Side-chain choices in a minibinder against a DNA glycosylase

This site on the putative 3-methyladenine DNA glycosylase of Ehrlichia ruminantium mixes aromatic and aliphatic side chains with glycines and basic groups. A binder must cover that uneven surface while compensating the polar atoms it takes away from water. All structures and outcomes here are computed, and none rests on a binding measurement.

Target sequence: MYNILKKSFYKQKSLDVASSLLGKMLLFNQHKGIITETEAYIGQDDQAAHSFHGYTKRTAVMFGNPGFSYVYLIYGMYHCLNVVTEPEGFPAAILIRSIILLSKNTPHTKVNGPGKICKILDITKEHNNIDMTANHSFCICDTNLNIDDYICTPRIGISKATDKFWRFVIPDVTSLQYIDTKLVPTLT

Starting 68-residue binder: DDDDEKNEIKFSKYADDLLQIYYLFQGDDPSVNRKIAAAIIRLLSEEGGKMSEAVKNSLLSVLALATQ

This is the structural model for those sequences.
């Protein structure tokens, strides 16, 4: 039994959620991935966020309940997975940028890039607006991993709001590639 | 003029979009990189005369990333 992160975890401030997600485990169907890189997109003042352009059919999920997935199609063929943060009415989300995909054998696979995550795991817009606090096949779980070292940098792949240090990344994931999968999930 | 301004906005956005696609895969997908490179080469060949030097340089920077 995995300890699924609750709505109260996602209701926190987005920068706290983004950093705290490092070392948590993304579950999607049979796939298990340790989150190693996140980015925060916060509010309508954030020029790099979809919410900058206001409440739309696309961005409605960002304004909704914390802990819901926000999966969007971009450039007609690529998907990005985000999780909604902060109280309903305030648009914020955390982009999952990189994971260590756990497997039977080590080394576990580095999956760098949000498009690559969704491609490998088969996450599509059909998985948009799902309550990840109540879905055992699509959720983020607590682990017994302690991430002591991470760095904050500007977000990558954007052309606006480039001076905000809202990207959180584990700089050296080598040890995570060799972890024993029986020791990762926190059992309740 | 209006056409120059419209072209500047259009091609600047296209350069930004290609850069975003590159980073969706962290530069680690050769087929995506080849598609980005081909798109830039085609765009410069077919539309280069409509671009400012700033936009051409932006596209060339992305091309360098995709072909490294």
């Amino acid at each position: 039994m995995y300890n699924i992160l609750k709505k109260s975890f996602y209701k926190q401030k987005s920068l706290d959620v983004a950093s705290s997600l490092l070392g948590k485990m993304l579950l999607f169907n049979q796939h298990k991935g340790i989150i190693t890189e996140t980015e925060a997109y916060i509010g309508q003042d954030d020029q790099a966020a979809h919410s900058f352009h206001g409440y739309t059919k696309r961005t409605a999920v960002m304004f909704g309940n914390p802990g819901f997935s926000y999966v969007y199609l971009i450039y007609g063929m690529y998907h990005c997975l985000n999780v909604v943060t902060e109280p309903e009415g305030f648009p914020a989300a955390i982009l999952i940028r990189s994971i260590i995909l756990l497997s039977k054998n080590t080394p576990h696979t580095k999956v760098n890039g949000p498009g690559k995550i969704c491609k490998i795991l088969d996450i599509t817009k059909e998985h948009n607006n799902i309550d990840m606090t109540a879905n055992h096949s699509f959720c983020i779980c607590d682990t017994n991993l302690n991430i002591d070292d991470y760095i904050c940098t500007p977000r990558i792949g954007i052309s606006k709001a480039t001076d905000k240090f809202w990207r959180f990344v584990i700089p050296d994931v080598t040890s995570l590639q060799y972890i024993d999968t029986k020791l990762v999930p926190t059992l309740t | 003029d209006d056409d120059d301004e419209k072209n500047e906005i259009k091609f600047s956005k296209y350069a930004d979009d290609l850069l975003q696609i590159y980073y969706l895969f962290q530069g680690d997908d050769p087929s995506v990189n080849r598609k980005i490179a081909a798109a830039i080469i085609r765009l410069l060949s077919e539309e280069g005369g409509k671009m400012s030097e700033a936009v051409k340089n932006s596209l060339l920077s992305v091309l360098a990333l995709a072909t490294q």

Each step mutates the best design so far, initially the starting binder, and only steps with a positive predicted effect are carried forward.

What does p.Phe25Tyr + p.Gln26Ala do, when Phe25 in helix 1 lies against target Tyr78, Gly115, Lys116 and Lys119, and loop residue Gln26 meets target Asn112 and Gly113 and hydrogen-bonds to target Glu37? The predicted effect is negative. The binder cannot be placed reliably. An added hydroxyl or a shortened loop side chain could be responsible.

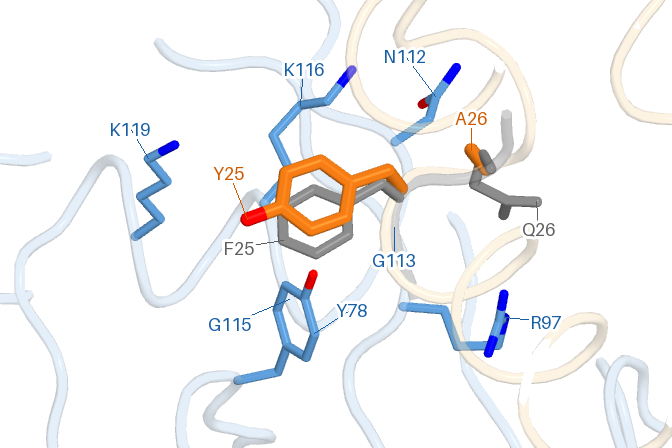
p.Phe25Tyr + p.Gln26Ala near target Tyr78, Asn112 and Lys116, with old side chains gray, new ones orange and target residues blue. Only one of the repeated predictions is pictured each time, with dashes for its possible hydrogen bonds; the discussion ignores those that don't recur across predictions.

How does p.Lys35Leu fare, given that Lys35 in helix 2 only grazes target Met77? It has a negative predicted effect. The binding arrangement becomes uncertain, which so marginal a contact does not explain.

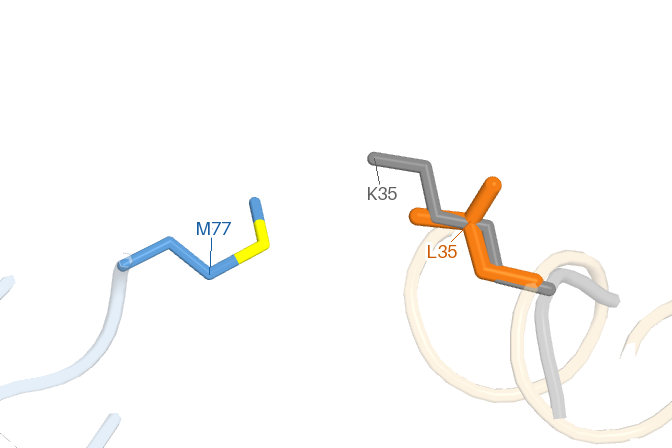
p.Lys35Leu beside target Met77, overlaid on the earlier design's pose.

What follows from p.Asp16Glu + p.Gln20His + p.Leu24Pro + p.Asp28Leu? In helix 1, Asp16 has no steady partner, Gln20 hydrogen-bonds to target Tyr75, and Leu24 touches target Tyr75 and Tyr78 while bonding backbone to backbone with target Gly115 and Lys116. Loop residue Asp28 skims target Asn112 and Lys116. The predicted effect is strongly negative, and no dependable complex emerges. Proline may distort the helix and its backbone bonding, though it is not tested alone.

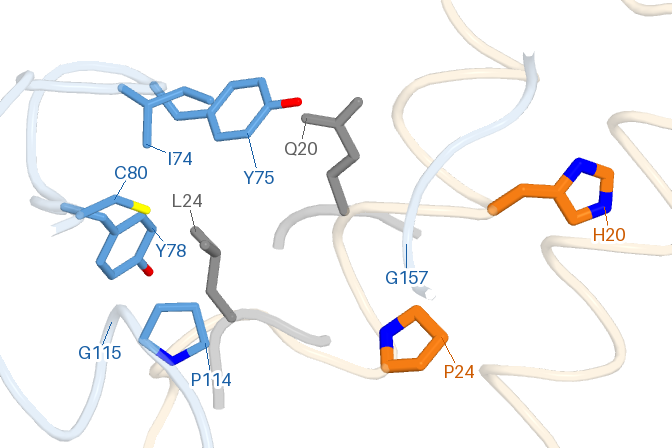
p.Leu24Pro and p.Gln20His near target Tyr75, Tyr78 and Gly115, overlaid on the earlier pose.

What happens with p.Gln26Met, at the loop glutamine that meets target Glu37, Asn112 and Gly113? The predicted effect is strongly positive, making this the best design so far. Met26 gives up the Glu37 bond, keeps the other contacts and reaches target Ile156. Binder Gln20 gains a hydrogen bond to the target Gly157 backbone, and binder Asp28 settles against target Lys116. In this setting, added nonpolar contact probably outweighs the lost bond.

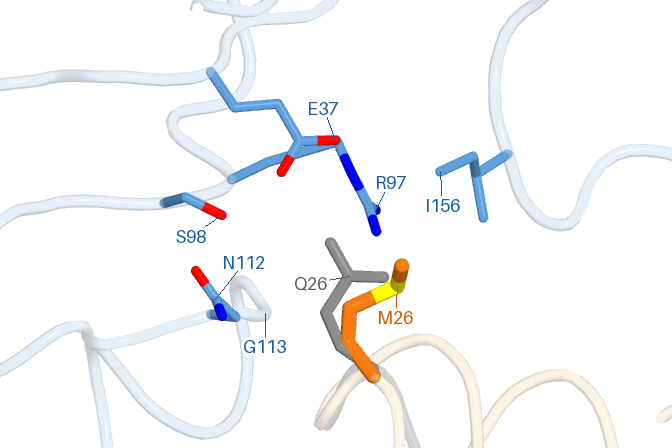
p.Gln26Met among target Glu37, Asn112, Gly113 and Ile156.

In helix 1, Ile21 rests against target Tyr75 and Tyr78, while Tyr23 covers target Ile156 and Gly157 and makes a backbone hydrogen bond to target Arg97. What comes of p.Ile21Glu + p.Tyr23Gln? A strongly negative effect is predicted, with no trustworthy placement. Burying a charge and removing an aromatic ring are both plausible costs.

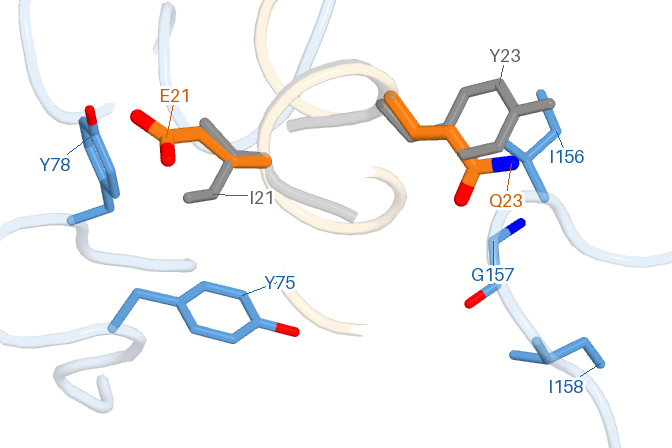
p.Ile21Glu + p.Tyr23Gln near target Tyr75, Tyr78 and Ile156, overlaid on the earlier pose.

What about p.Ile9Glu + p.Gln20His + p.Leu24Met + p.Ala39Glu? Ile9 in helix 1 and Ala39 in helix 2 lack steady contacts, Gln20 meets target Tyr75 and Gly157, and Leu24 meets target Tyr75, Tyr78, Gly115 and Lys116. The predicted effect is positive, and all four mutations are carried forward.

Met24 nestles among target Ile74, Tyr78, Cys80, Pro114 and Gly115, keeping the Gly115 backbone bond. Glu39 hydrogen-bonds to target Tyr75, His20 touches target Ile74, and Glu9 has no steady partner. Binder Asp16, Asp17 and Leu18 gain contacts with target Ser159, Ile74 and Tyr75 respectively, while binder Tyr23 leaves target Ile156 and binder Asp28 leaves target Lys116. Fuller packing at 24 and the bond at 39 may help, but neither mutation is isolated.

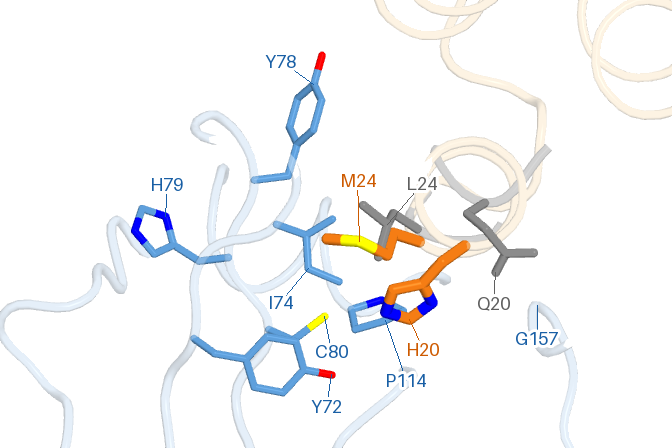
p.Leu24Met and p.Gln20His near target Ile74, Tyr78, Cys80 and Pro114.

How does p.Glu39Arg affect a design whose Glu39 touches and hydrogen-bonds to target Tyr75? Its predicted effect is strongly negative. Arg39 hardly reaches that tyrosine, and binder Asp17 loses target Ile74. The tyrosine seems to favor a hydrogen-bond acceptor here, which arginine's side chain does not supply.

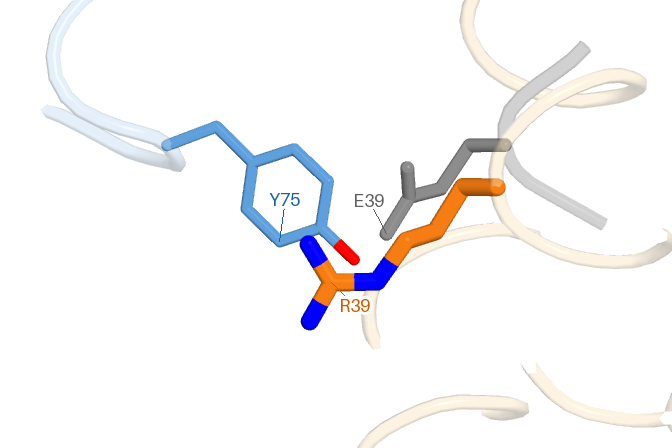
p.Glu39Arg beside target Tyr75.

Leu18 in helix 1 also leans on target Tyr75, so what does p.Leu18Glu bring? The effect is predicted to be strongly negative. The binder's placement is unresolved, perhaps because a carboxylate substitutes poorly for hydrocarbon against the ring.

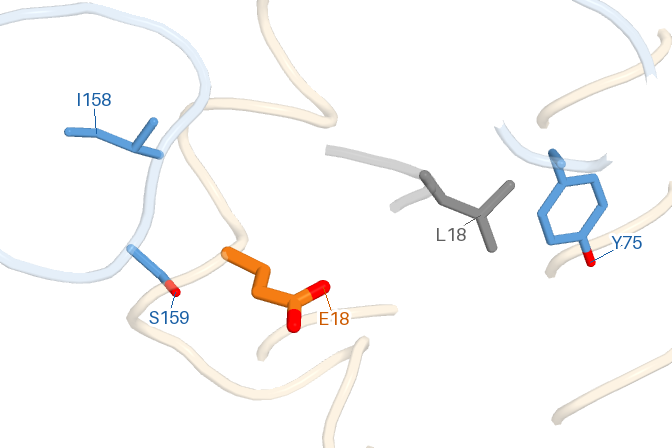
p.Leu18Glu near target Tyr75, overlaid on the earlier pose.

What results from p.Val32Ile + p.Glu39Lys, where these helix 2 residues contact target Tyr78 and Tyr75 respectively? The pair has a strongly negative predicted effect. Ile32 retains its contact, but Lys39 has no steady partner and binder Asp17 loses target Ile74. The resemblance to the arginine variant suggests a cost at 39, without clearing Ile32.

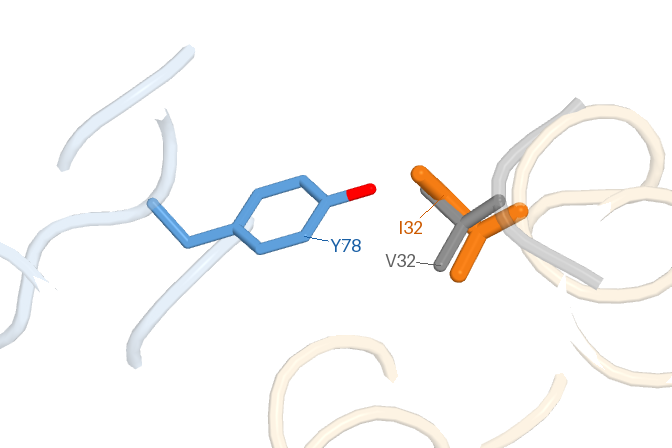
p.Val32Ile beside target Tyr78.

How does p.Leu18Val + p.Ile21Asp + p.Met24Val + p.Val32Phe compare? Leu18 touches target Tyr75, Val32 touches target Tyr78, Ile21 touches both plus target Ile74, and Met24 fills the patch around target Cys80 and Pro114. The predicted effect is strongly negative, leaving no reliable complex. Shorter side chains, a buried charge or crowding by phenylalanine could each disturb this nonpolar cluster.

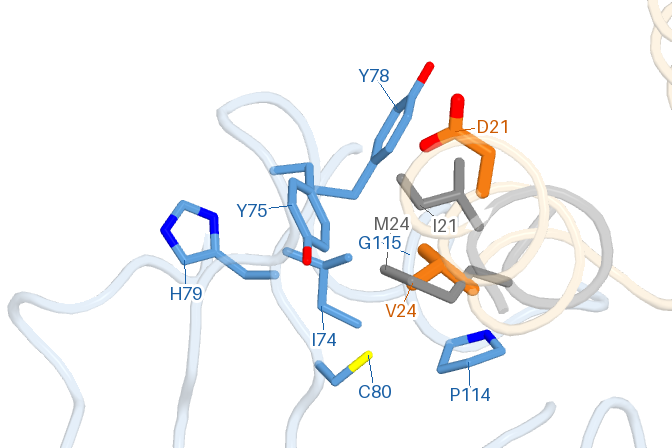
p.Met24Val and p.Ile21Asp near target Ile74, Tyr75, Tyr78 and Cys80.

What if p.Val32Leu + p.Glu39Ser replaces the helix 2 partners of target Tyr78 and Tyr75? A negative effect is predicted. Leu32 only brushes target Tyr78, and Ser39 makes no lasting contact. Binder Asp17 and His20 trade target Ile74 for hydrogen bonds to target Tyr75, which binder Leu18 no longer touches. Serine is probably too short to stand in for glutamate, and leucine's shape may also matter.

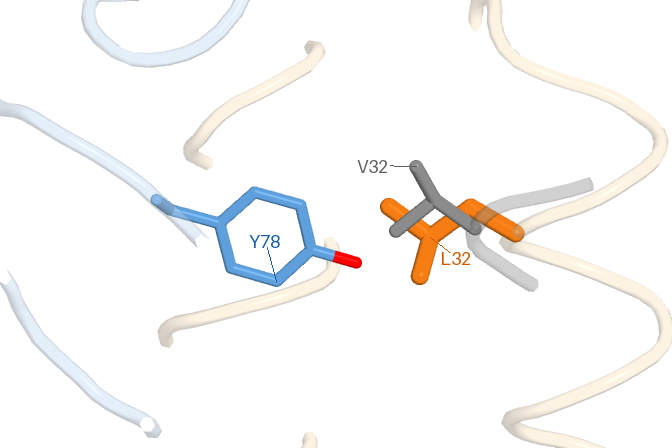
p.Val32Leu beside target Tyr78.

With His20 against target Ile74, and Met26 against target Asn112, Gly113 and Ile156, what does p.His20Gln + p.Met26Gln do? The predicted effect is positive, and this becomes the best design so far. Gln20 keeps target Ile74, and Gln26 keeps target Asn112 and Gly113. Binder Tyr23 regains target Ile156 but loses its bond to target Arg97. These contacts do not clearly explain the gain. Methionine's earlier advantage may depend on its neighbors, or the change at 20 may outweigh its loss.

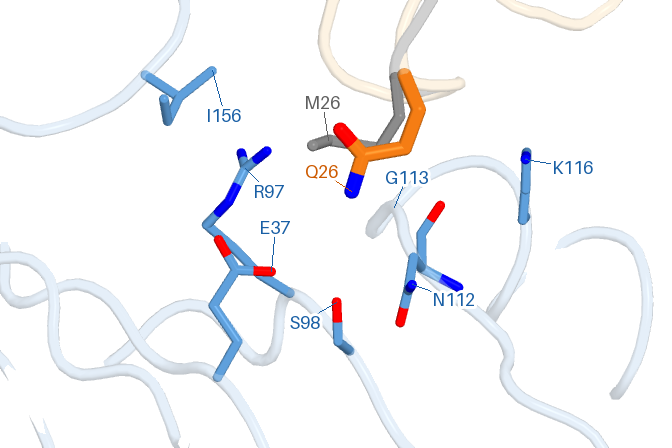
p.Met26Gln among target Asn112, Gly113 and Ile156.

What is the effect of p.Asp17Glu + p.Gln20Met + p.Tyr23Asp + p.Gln26Asp? Asp17 meets target Ile74 and Tyr75, Gln20 target Ile74, Tyr23 target Ile156 and Gly157, and Gln26 target Asn112 and Gly113. The prediction is negative. Glu17 and Met20 preserve their positions' contacts, and new hydrogen bonds join Glu17 to the target Tyr75 backbone and binder Ser31 to target Lys119. However, Asp23 and Asp26 scarcely reach the target, so lost packing probably outweighs those bonds.

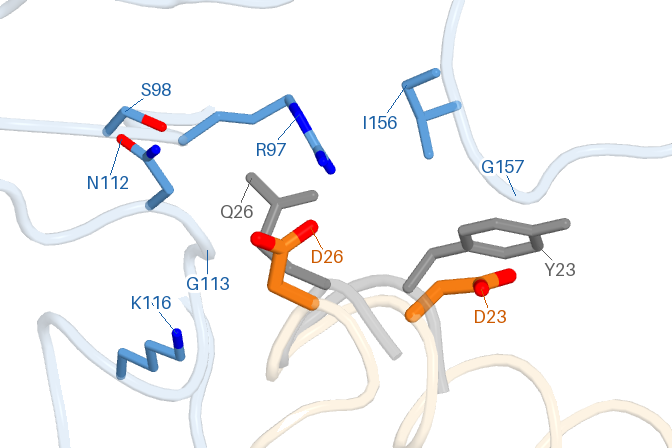
p.Gln26Asp and p.Tyr23Asp near target Asn112, Gly113, Ile156 and Gly157.

How does p.Asp16Tyr + p.Gln20Tyr + p.Tyr23Phe + p.Asp29Glu turn out? Asp16 hydrogen-bonds to target Ser159, Gln20 meets target Ile74, Tyr23 covers target Ile156 and Gly157, and loop residue Asp29 grazes target Lys119. Together the mutations have a strongly negative predicted effect. Tyr20 spans target Ile74 and Gly157, Phe23 keeps the old ring's contacts, and Glu29 brushes target Lys116. Tyr16 loses the bond to target Ser159, a possible cause that cannot be separated from the rest.

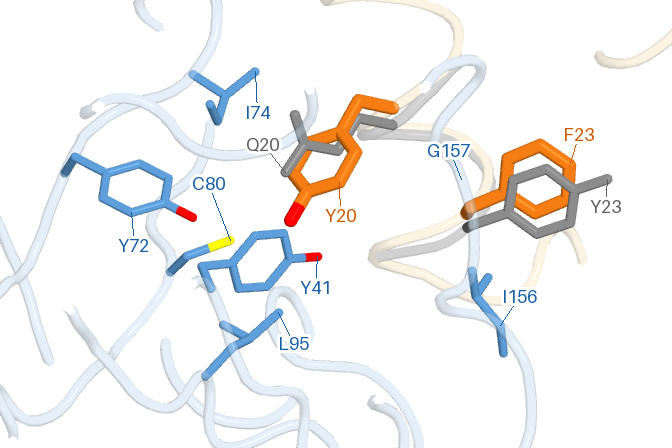
p.Gln20Tyr and p.Tyr23Phe near target Ile74, Ile156 and Gly157.

What does p.Phe25Ile do where the ring lies against target Tyr78, Gly115, Lys116 and Lys119? The predicted effect is strongly negative. No convincing binding arrangement remains, suggesting that a smaller, branched side chain cannot replace the flat aromatic face.

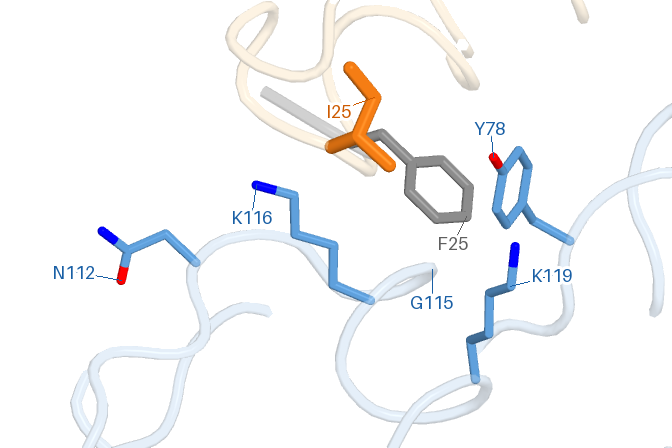
p.Phe25Ile among target Tyr78, Gly115, Lys116 and Lys119.

The best design overall comes from the p.His20Gln + p.Met26Gln step. It differs from the start by p.Ile9Glu + p.Leu24Met + p.Ala39Glu, whose combined predicted effect is strongly positive, and its interface is modelled with confidence.

Final sequence: DDDDEKNEEKFSKYADDLLQIYYMFQGDDPSVNRKIAAEIIRLLSEEGGKMSEAVKNSLLSVLALATQ

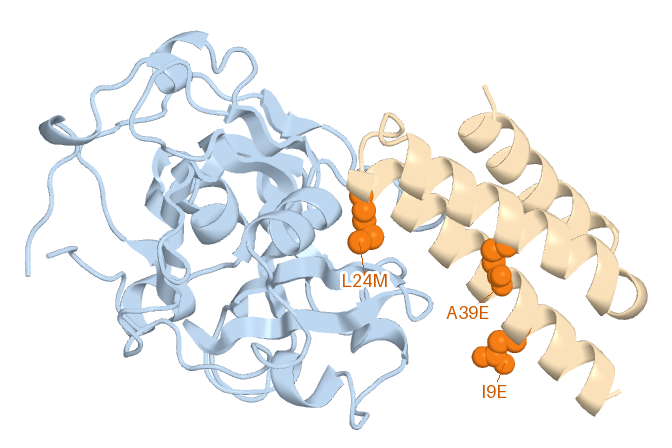
The whole final complex, with the target pale blue, the binder pale orange and side chains that differ from the start as orange spheres.

The predictions favor a nonpolar binder face around target Ile74, Tyr75 and Tyr78, built from aliphatic Leu18, Ile21 and Val32, flexible Met24 with its backbone bond to target Gly115, and aromatic Phe25. Around it they favor an acceptor with glutamate's reach at 39 for target Tyr75, Asp16 for target Ser159, and a ring at 23 over target Ile156 and Gly157. Glutamine suits binder positions 20 and 26 in the final setting, although methionine at 26 is preferred in the starting one.

Single mutations support Leu18, Phe25, Lys35 and Glu39, whereas most other preferences are inferred from combinations. The predictions disfavor acids at binder positions 18, 21 and 23, proline or valine at 24, isoleucine at 25, and basic or short side chains at 39.